# Swapping antibody side chains against a Bacteroidales lipocalin-like protein

The target is a lipocalin-like domain-containing protein from Bacteroidales.

Target sequence, possibly a single domain: MMKKCLCLIIYTIAFLSCTSKDGDWEPMEWEVDTSAYLKKDHIAVPESGGTYTLFCNNYATFWLSSVFEDGVQIETDSTVGSAAKGMWSSIEIRKNAMIVVISPNDGNLSRCLSVTPTAGDVFSSFIFNQKEKEN

Starting antibody Fv, with VH and VL each numbered sequentially: VH: QVQLVQSGAEVKKPGSSVKVSCKASGGIFSPSTISWVRQAPGQGLEWMGGIIVAHDKTNYAQKFQGRVTITADESTSTAYMELSSLRSEDTAVYYCARLDDTIFQLAFWGQGTLVTVSS VL: DIVMTQSPDSLAVSLGERATINCKSSQSIKVSIFGKDLVAWYQQKPGQPPKLLIYWVDNLESGVPDRFSGSGSGTDFTLTISSLQAEDVAVYYCQQKDVSLRTFGQGTKVEIK

The two are predicted to dock like this:
Amino acid sequence: MMKKCLCLIIYTIAFLSCTSKDGDWEPMEWEVDTSAYLKKDHIAVPESGGTYTLFCNNYATFWLSSVFEDGVQIETDSTVGSAAKGMWSSIEIRKNAMIVVISPNDGNLSRCLSVTPTAGDVFSSFIFNQKEKEN
Amino acid sequence: QVQLVQSGAEVKKPGSSVKVSCKASGGIFSPSTISWVRQAPGQGLEWMGGIIVAHDKTNYAQKFQGRVTITADESTSTAYMELSSLRSEDTAVYYCARLDDTIFQLAFWGQGTLVTVSS
Amino acid sequence: DIVMTQSPDSLAVSLGERATINCKSSQSIKVSIFGKDLVAWYQQKPGQPPKLLIYWVDNLESGVPDRFSGSGSGTDFTLTISSLQAEDVAVYYCQQKDVSLRTFGQGTKVEIK
């Protein structure tokens, strides 16, 4: 008797109107194709790492404006910013998808990947908090 | 080397509309955001609204909602701002400005278009 | 709506002296996308469009003399001209961008005393 309820949670992120609201750009709207839940810009990542694919449903293209590993800036691949590779993470943008790969954490400290995609004057923020290795 | 060239000065009567153009040249045009900012004589800068050109998405300041329409034509690299139901207090210089996509600030400005509303 | 309030409205400073302009936002800037707030400073001379001087609080735009500097956090931001030059006579505007709007301060006119 378990099943379909999890899929519905993924699709309910946006009550987004197509019309411009007073003073607001239409926010970038995201859907995750994995079991990870997008909860107010934070994603919990196990020590084993993972691959996270985030789809933007209302902007057909976007790029990386910034990427940080534990507060250290990671360079993007060009002025358009379609990819970034850090010490333990990588990000690639393909059309409307952002693919984030996080390697296993063999250390005893948690670590944080901060990713800011943009479609111009509109931004989103994602924080991937990865647990340390268990003792 | 991004340049923004605006249409010439206009004199309008109250109740009419004005449409100002802003042609971009040099650099890459299509993903940019174009904003419109006005300045009444002796007054400060007032952001009116903008368009994310690649996605045809607009954003308007509350003060201008319902009177302003911002559009863009990618084939001619031209943005437009139309302000309707003109009043004397709409007398101003109207600037277009382009977002720098790396710093996300209005770094490139047109020369300005004087719109005078008088009866 | 976010209000940006500059002080003073006008400022007279002797050549070679320090000019300081303050800008206060009505709300804390909620977006810190790059580790810094999206606060900018613009210079405008008569008959000219605004020119970007400072972006992200304290980053100097290319081609801007290093006598210009920015600082601040939270709701309080400052533009400093360390040694005023004749060509610095202008009106200066702060601007904030958060998730929704770009708003300008009312401007500060800088003159030579």

Every structure and outcome here reflects how a computer model sees the interface, and none comes from an experiment.

## 1. What does an acid do at VH 33?

VH T33->D, in CDR-H1, gives a predicted loss. It trades a small, neutral side chain for a negative charge. Neither this candidate nor the starting design can be placed reliably on the target, so contacts cannot explain the result.

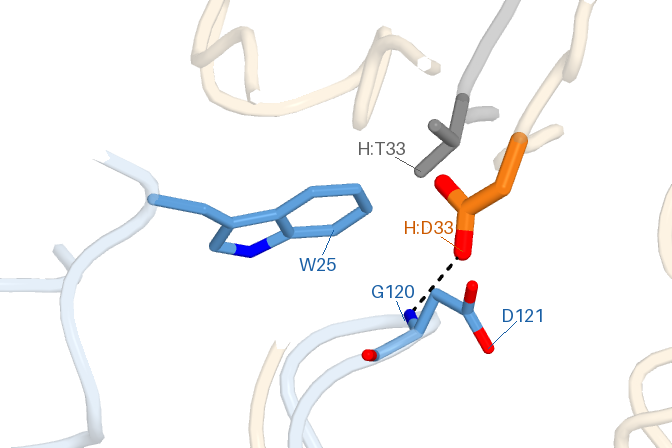
VH T33->D, with the old side chain in gray, the new one in orange, and target W25, G120 and D121 in blue. In every panel, a dashed line is a polar contact in that particular model; some don't hold up in repeat predictions, and the text doesn't count them.

## 2. Does arginine suit VH 55?

The CDR-H2 swap VH H55->R is also a predicted loss. A compact ring becomes a long, positively charged chain, but the binding arrangement is uncertain both before and after, leaving the cause open.

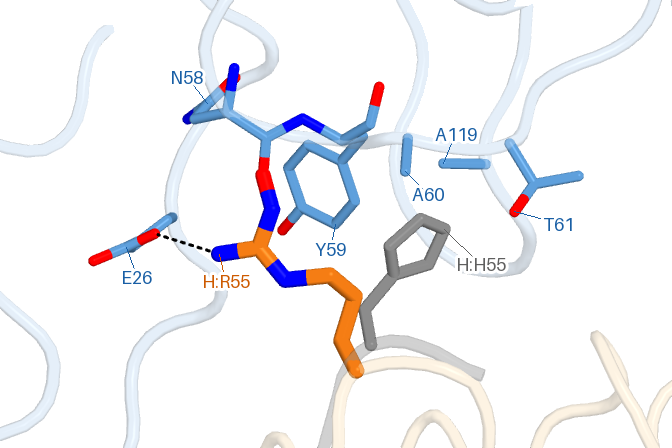
VH H55->R with target Y59, A60, T61 and A119.

## 3. How does an aromatic ring fare at VH 52?

A predicted loss follows VH I52->Y in CDR-H2. Tyrosine is larger than isoleucine and may be harder to accommodate, though without a dependable pose for either design that is only a guess.

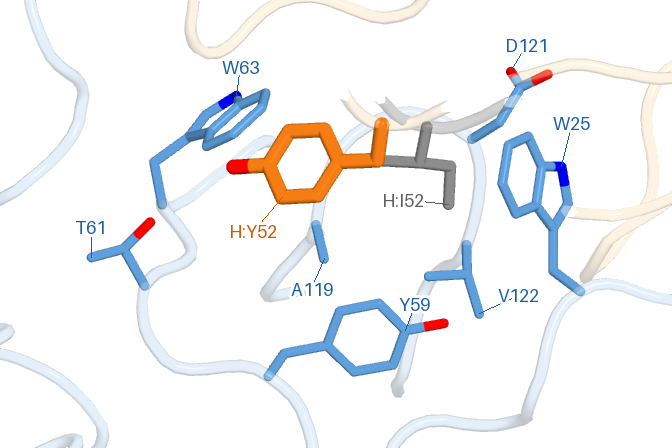
VH I52->Y with target W25, Y59, W63 and V122.

## 4. What about a positive charge at VH 33?

VH T33->K brings a predicted loss, again with no trustworthy contacts to compare. Both charges have now fared worse than threonine, which suggests a preference for something small and neutral. The starting sequence is still the best design so far.

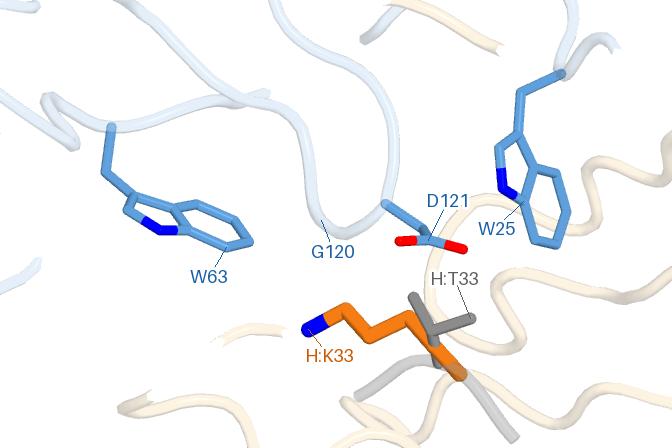
VH T33->K with target W25, W63, G120 and D121.

## 5. Does one more carbon matter at VL 31?

It does: VL V31->L, in CDR-L1, is a predicted gain and becomes the best design so far. The antibody now settles into a defined position, yet the leucine makes no consistent contact with the target. Its effect may be indirect, perhaps through the shape of the loop.

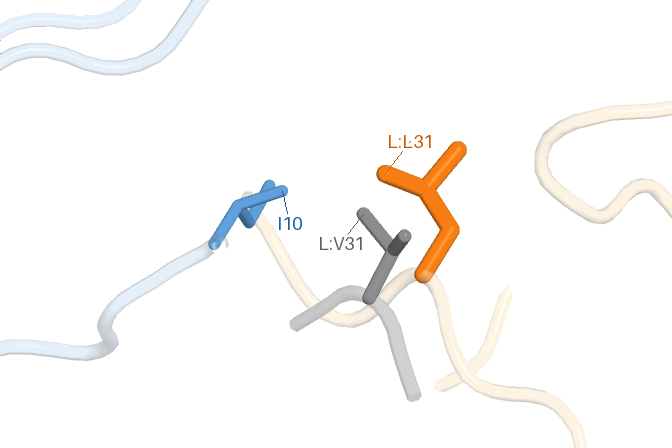
VL V31->L with target I10.

## 6. What happens when the charge at VL 97 is reversed?

VL K97->E, in CDR-L3, causes a large predicted loss. The lysine forms a salt bridge with target D121, and with glutamate the complex no longer has a reliable pose. Replacing that attraction with repulsion between acids is the likely cause, and lysine stays.

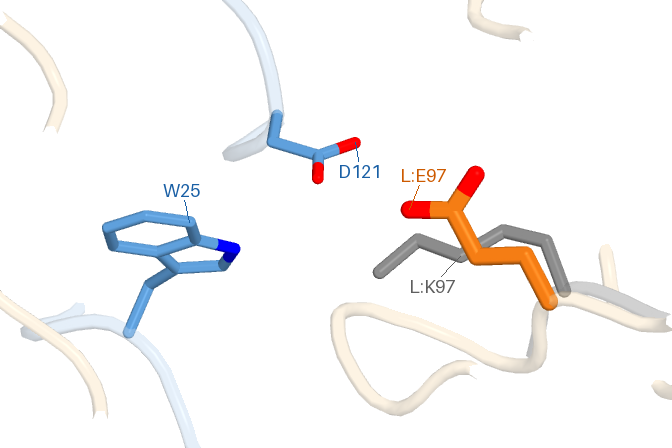
VL K97->E with target W25 and D121.

## 7. How does isoleucine compare with leucine at VL 31?

VL L31->I comes out about even. Unlike the leucine, isoleucine rests against target F123, and the whole pose shifts. VH S35, L45 and W47 pick up target D22, S20 and K21, respectively. Meanwhile VH I52 leaves target V122, VH K57 leaves target E26, and VL I33 leaves target F123. These changes appear to cancel, and leucine is kept.

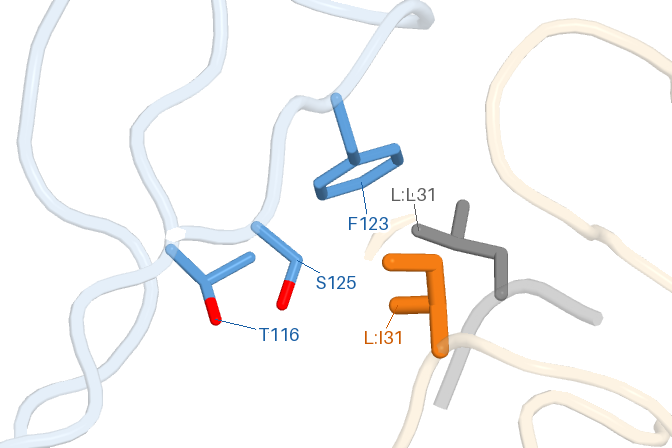
VL L31->I with target T116, F123 and S125, the old binder superimposed on the new pose.

## 8. What does proline do at VH 99?

The result of VH L99->P, in CDR-H3, is a predicted loss. Leucine lies against target D121, whereas the proline candidate cannot be positioned with confidence and is dropped. Proline has less reach and constrains the backbone, and either could disturb the fit.

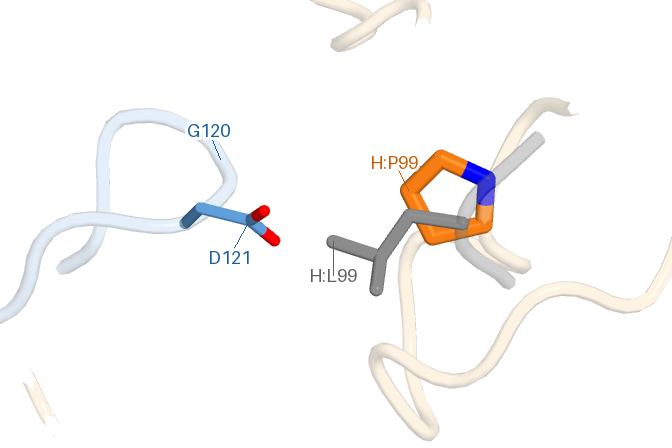
VH L99->P with target G120 and D121.

## 9. Does an acid suit VL 33?

VL I33->D, in CDR-L1, leaves the prediction essentially unchanged and is not adopted. The backbone hydrogen bond to target S66 survives, plausibly because it needs no particular side chain. Packing moves from target F123 to the more polar T116. Elsewhere, VH L99 meets target G120 and VL S100 hydrogen-bonds to target D24, with no net benefit.

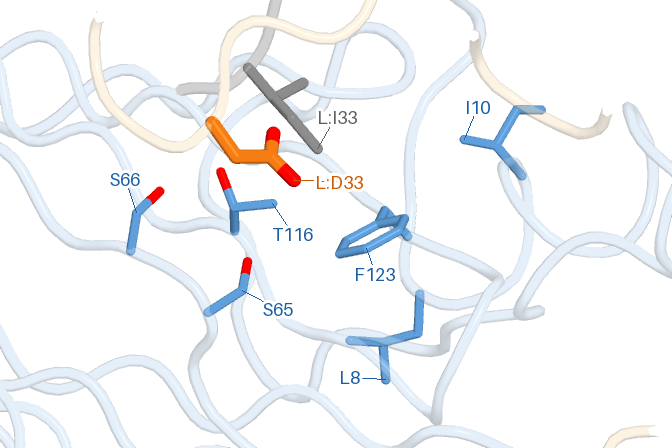
VL I33->D with target S66, T116 and F123.

## 10. How does arginine at VH 55 fare alongside VL L31?

On this background, VH H55->R is again a predicted loss, and now there are contacts to read. Histidine nestles against target Y59, A60 and T61 and hydrogen-bonds to the T61 backbone. With arginine the pose becomes uncertain, suggesting that this patch fits a compact polar ring better than a long, charged chain. Histidine remains.

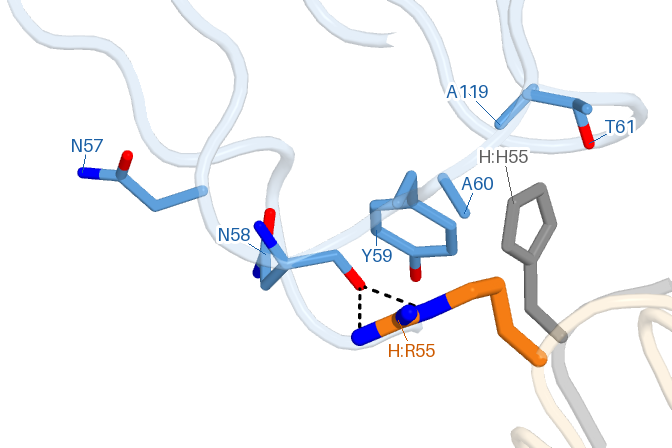
VH H55->R with target N58, Y59, A60 and T61.

## 11. What does tyrosine bring to VH 57?

VH K57->Y, in CDR-H2, yields neither a predicted gain nor a loss. Like lysine, tyrosine touches target E26 and Y59, but it exchanges the E26 salt bridge for a hydrogen bond to the target N58 backbone.

VH P31, I52 and L99 gain packing with target T61, Y59 and G120, respectively, while VH H55 loses its hold on target A60 and T61. The trade seems even, so lysine stays.

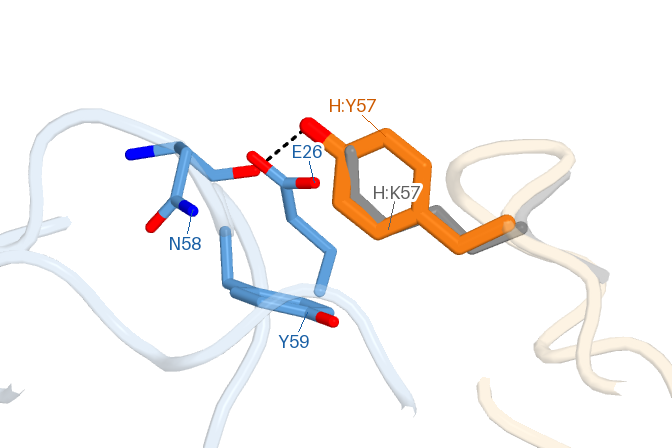
VH K57->Y with target E26, N58 and Y59.

## 12. And a short amide at VH 57?

The prediction holds level with VH K57->N, which is not carried forward. Asparagine gives up lysine's packing and its salt bridge to target E26, hydrogen-bonding to target Y59 instead, while VH L99 picks up target G120. Together with the tyrosine result, this suggests that the salt bridge is dispensable.

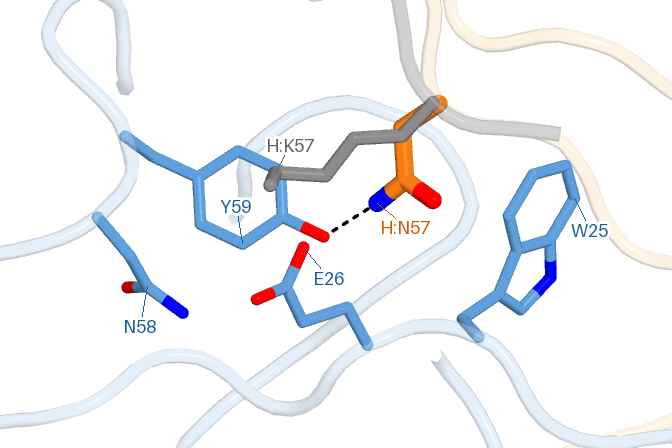
VH K57->N with target W25, E26, N58 and Y59.

## 13. What if VL 34 turns from aromatic to polar?

VL F34->Q, in CDR-L1, earns a predicted gain and joins VL L31 in the best design so far. Phenylalanine sits against target S66, whereas glutamine reaches target Q73, and VL S100 gains a hydrogen bond to target D24. An amide may suit these polar neighbors in this pose. The new bond alone is a weak explanation, since it also appears in candidate 9 without a gain.

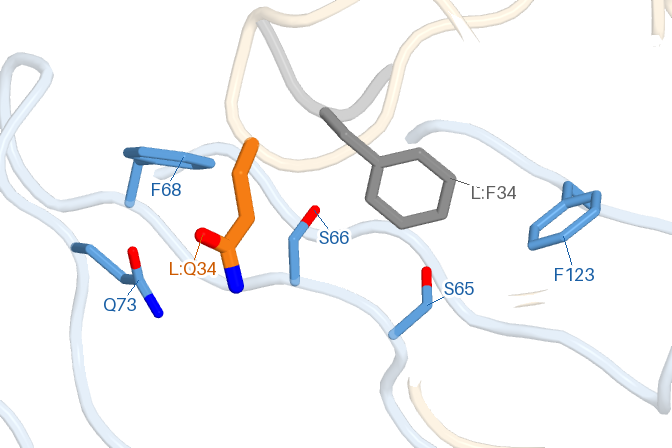
VL F34->Q with target S66, F68 and Q73.

## 14. How does arginine compare with proline at VH 31?

VH P31->R, in CDR-H1, produces a large predicted gain and is carried forward. Proline only grazes target W63. Arginine packs against that tryptophan and hydrogen-bonds to the backbone of target V80. Its long chain and flat, charged tip probably suit a site offering both an aromatic face and a backbone carbonyl.

The surroundings adjust too. VH T33 gains a hydrogen bond to the target D121 backbone, VH A54 meets target W63, and VH H55 trades target A60 for A119. VH K57 stops packing against target E26, and VH N59 loses its bond to the target D24 backbone. Some of the benefit may come from this resettling, or from freeing the loop of proline.

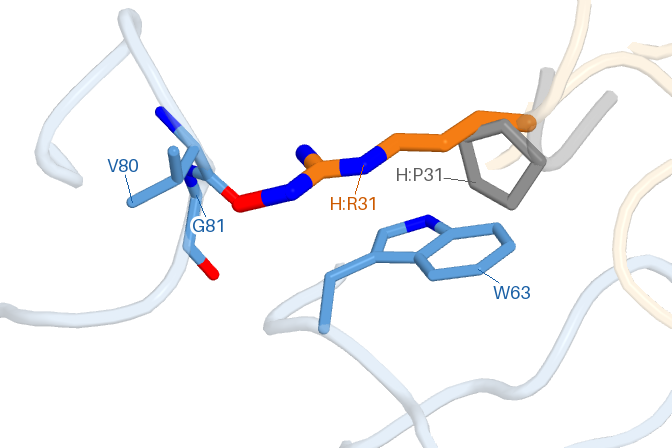
VH P31->R with target W63, V80 and G81, the old binder superimposed on the new pose.

## 15. What happens if phenylalanine returns to VL 34?

VL Q34->F makes no appreciable predicted difference, and glutamine is retained. In the current pose glutamine merely brushes target F68, while phenylalanine makes fuller contact with it. Glutamine's earlier advantage therefore seems to depend on context, fading once VH R31 is present and the ring has an aromatic partner.

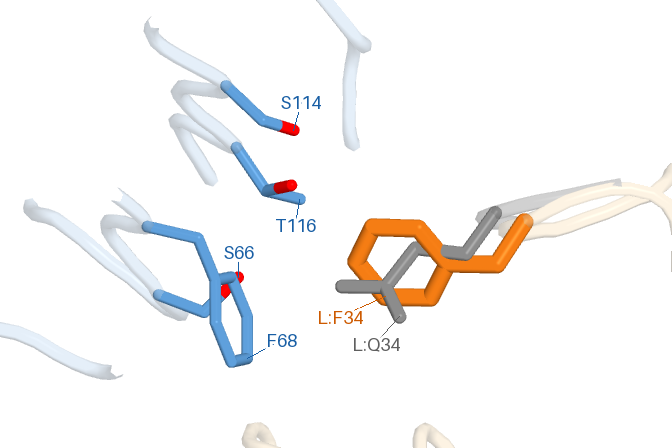
VL Q34->F with target S66, F68, S114 and T116.

## 16. Does a longer side chain matter at VH 102?

With VH T102->R, in CDR-H3, the prediction stays about where it is, so threonine remains. Both residues only skim target S65. Arginine's extra length and charge apparently find no partner here.

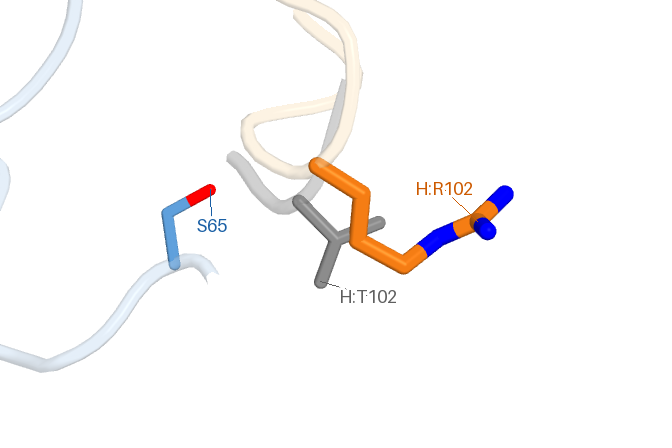
VH T102->R with target S65.

## 17. How does a small polar residue fare at VH 52?

VH I52->N is a predicted tie, and isoleucine is kept. Asparagine preserves the packing against target W25 and adds a hydrogen bond to the target A119 backbone, while VH K57 gains contact with target G23. The bond may only repay the cost of taking an amide out of water. Given tyrosine's loss on the starting design, size may matter more here than polarity.

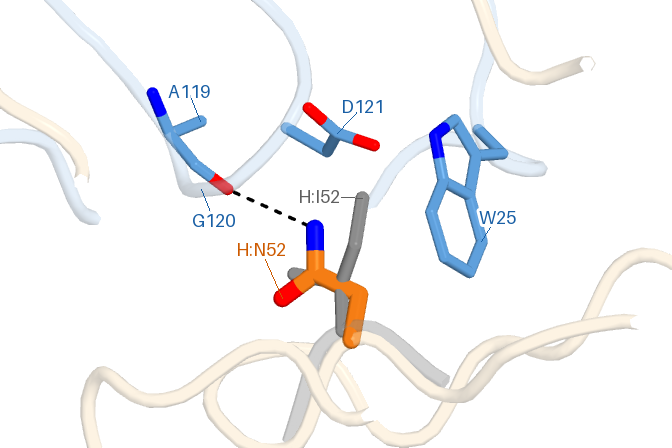
VH I52->N with target W25, A119, G120 and D121.

## What does this target want from a binder?

The best design overall is candidate 14, which combines VH P31->R with VL V31->L/F34->Q for a large predicted gain over the start and a confidently modelled interface.

Final sequence: VH: QVQLVQSGAEVKKPGSSVKVSCKASGGIFSRSTISWVRQAPGQGLEWMGGIIVAHDKTNYAQKFQGRVTITADESTSTAYMELSSLRSEDTAVYYCARLDDTIFQLAFWGQGTLVTVSS VL: DIVMTQSPDSLAVSLGERATINCKSSQSIKLSIQGKDLVAWYQQKPGQPPKLLIYWVDNLESGVPDRFSGSGSGTDFTLTISSLQAEDVAVYYCQQKDVSLRTFGQGTKVEIK

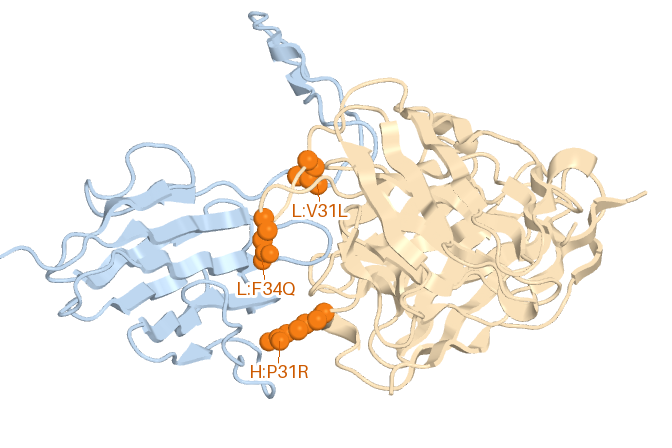
The final complex, with the target in pale blue, the binder in pale orange, and side chains that differ from the start as orange spheres.

The predictions favor positive charge around target D121. VL K97 and VL R102 form salt bridges with it, while VH T33 and VH L99 pack against it. They also favor arginine at VH 31, where it can lie against target W63 and reach the V80 backbone. VH A54 and VH D101 engage the same tryptophan.

Other target aromatics are covered in the model too. Hydrophobic VH F104 and VL L31, I33 and L38 gather around target F123. Modestly sized VH T33, I52 and N59 meet target W25, and the ring of VH H55 fits against target Y59, T61 and A119. Several of these binder positions are never swapped, so their importance is inferred from the structure alone.

The predictions argue most strongly against an acid at VL 97, and also against proline at VH 99 and arginine at VH 55. Aspartate or lysine at VH 33 and tyrosine at VH 52 are disfavored as well, though they are tried only on the starting design. VH 57, VH 102 and VL 33 tolerate the swaps tried, and an extra contact does not by itself deliver a predicted gain.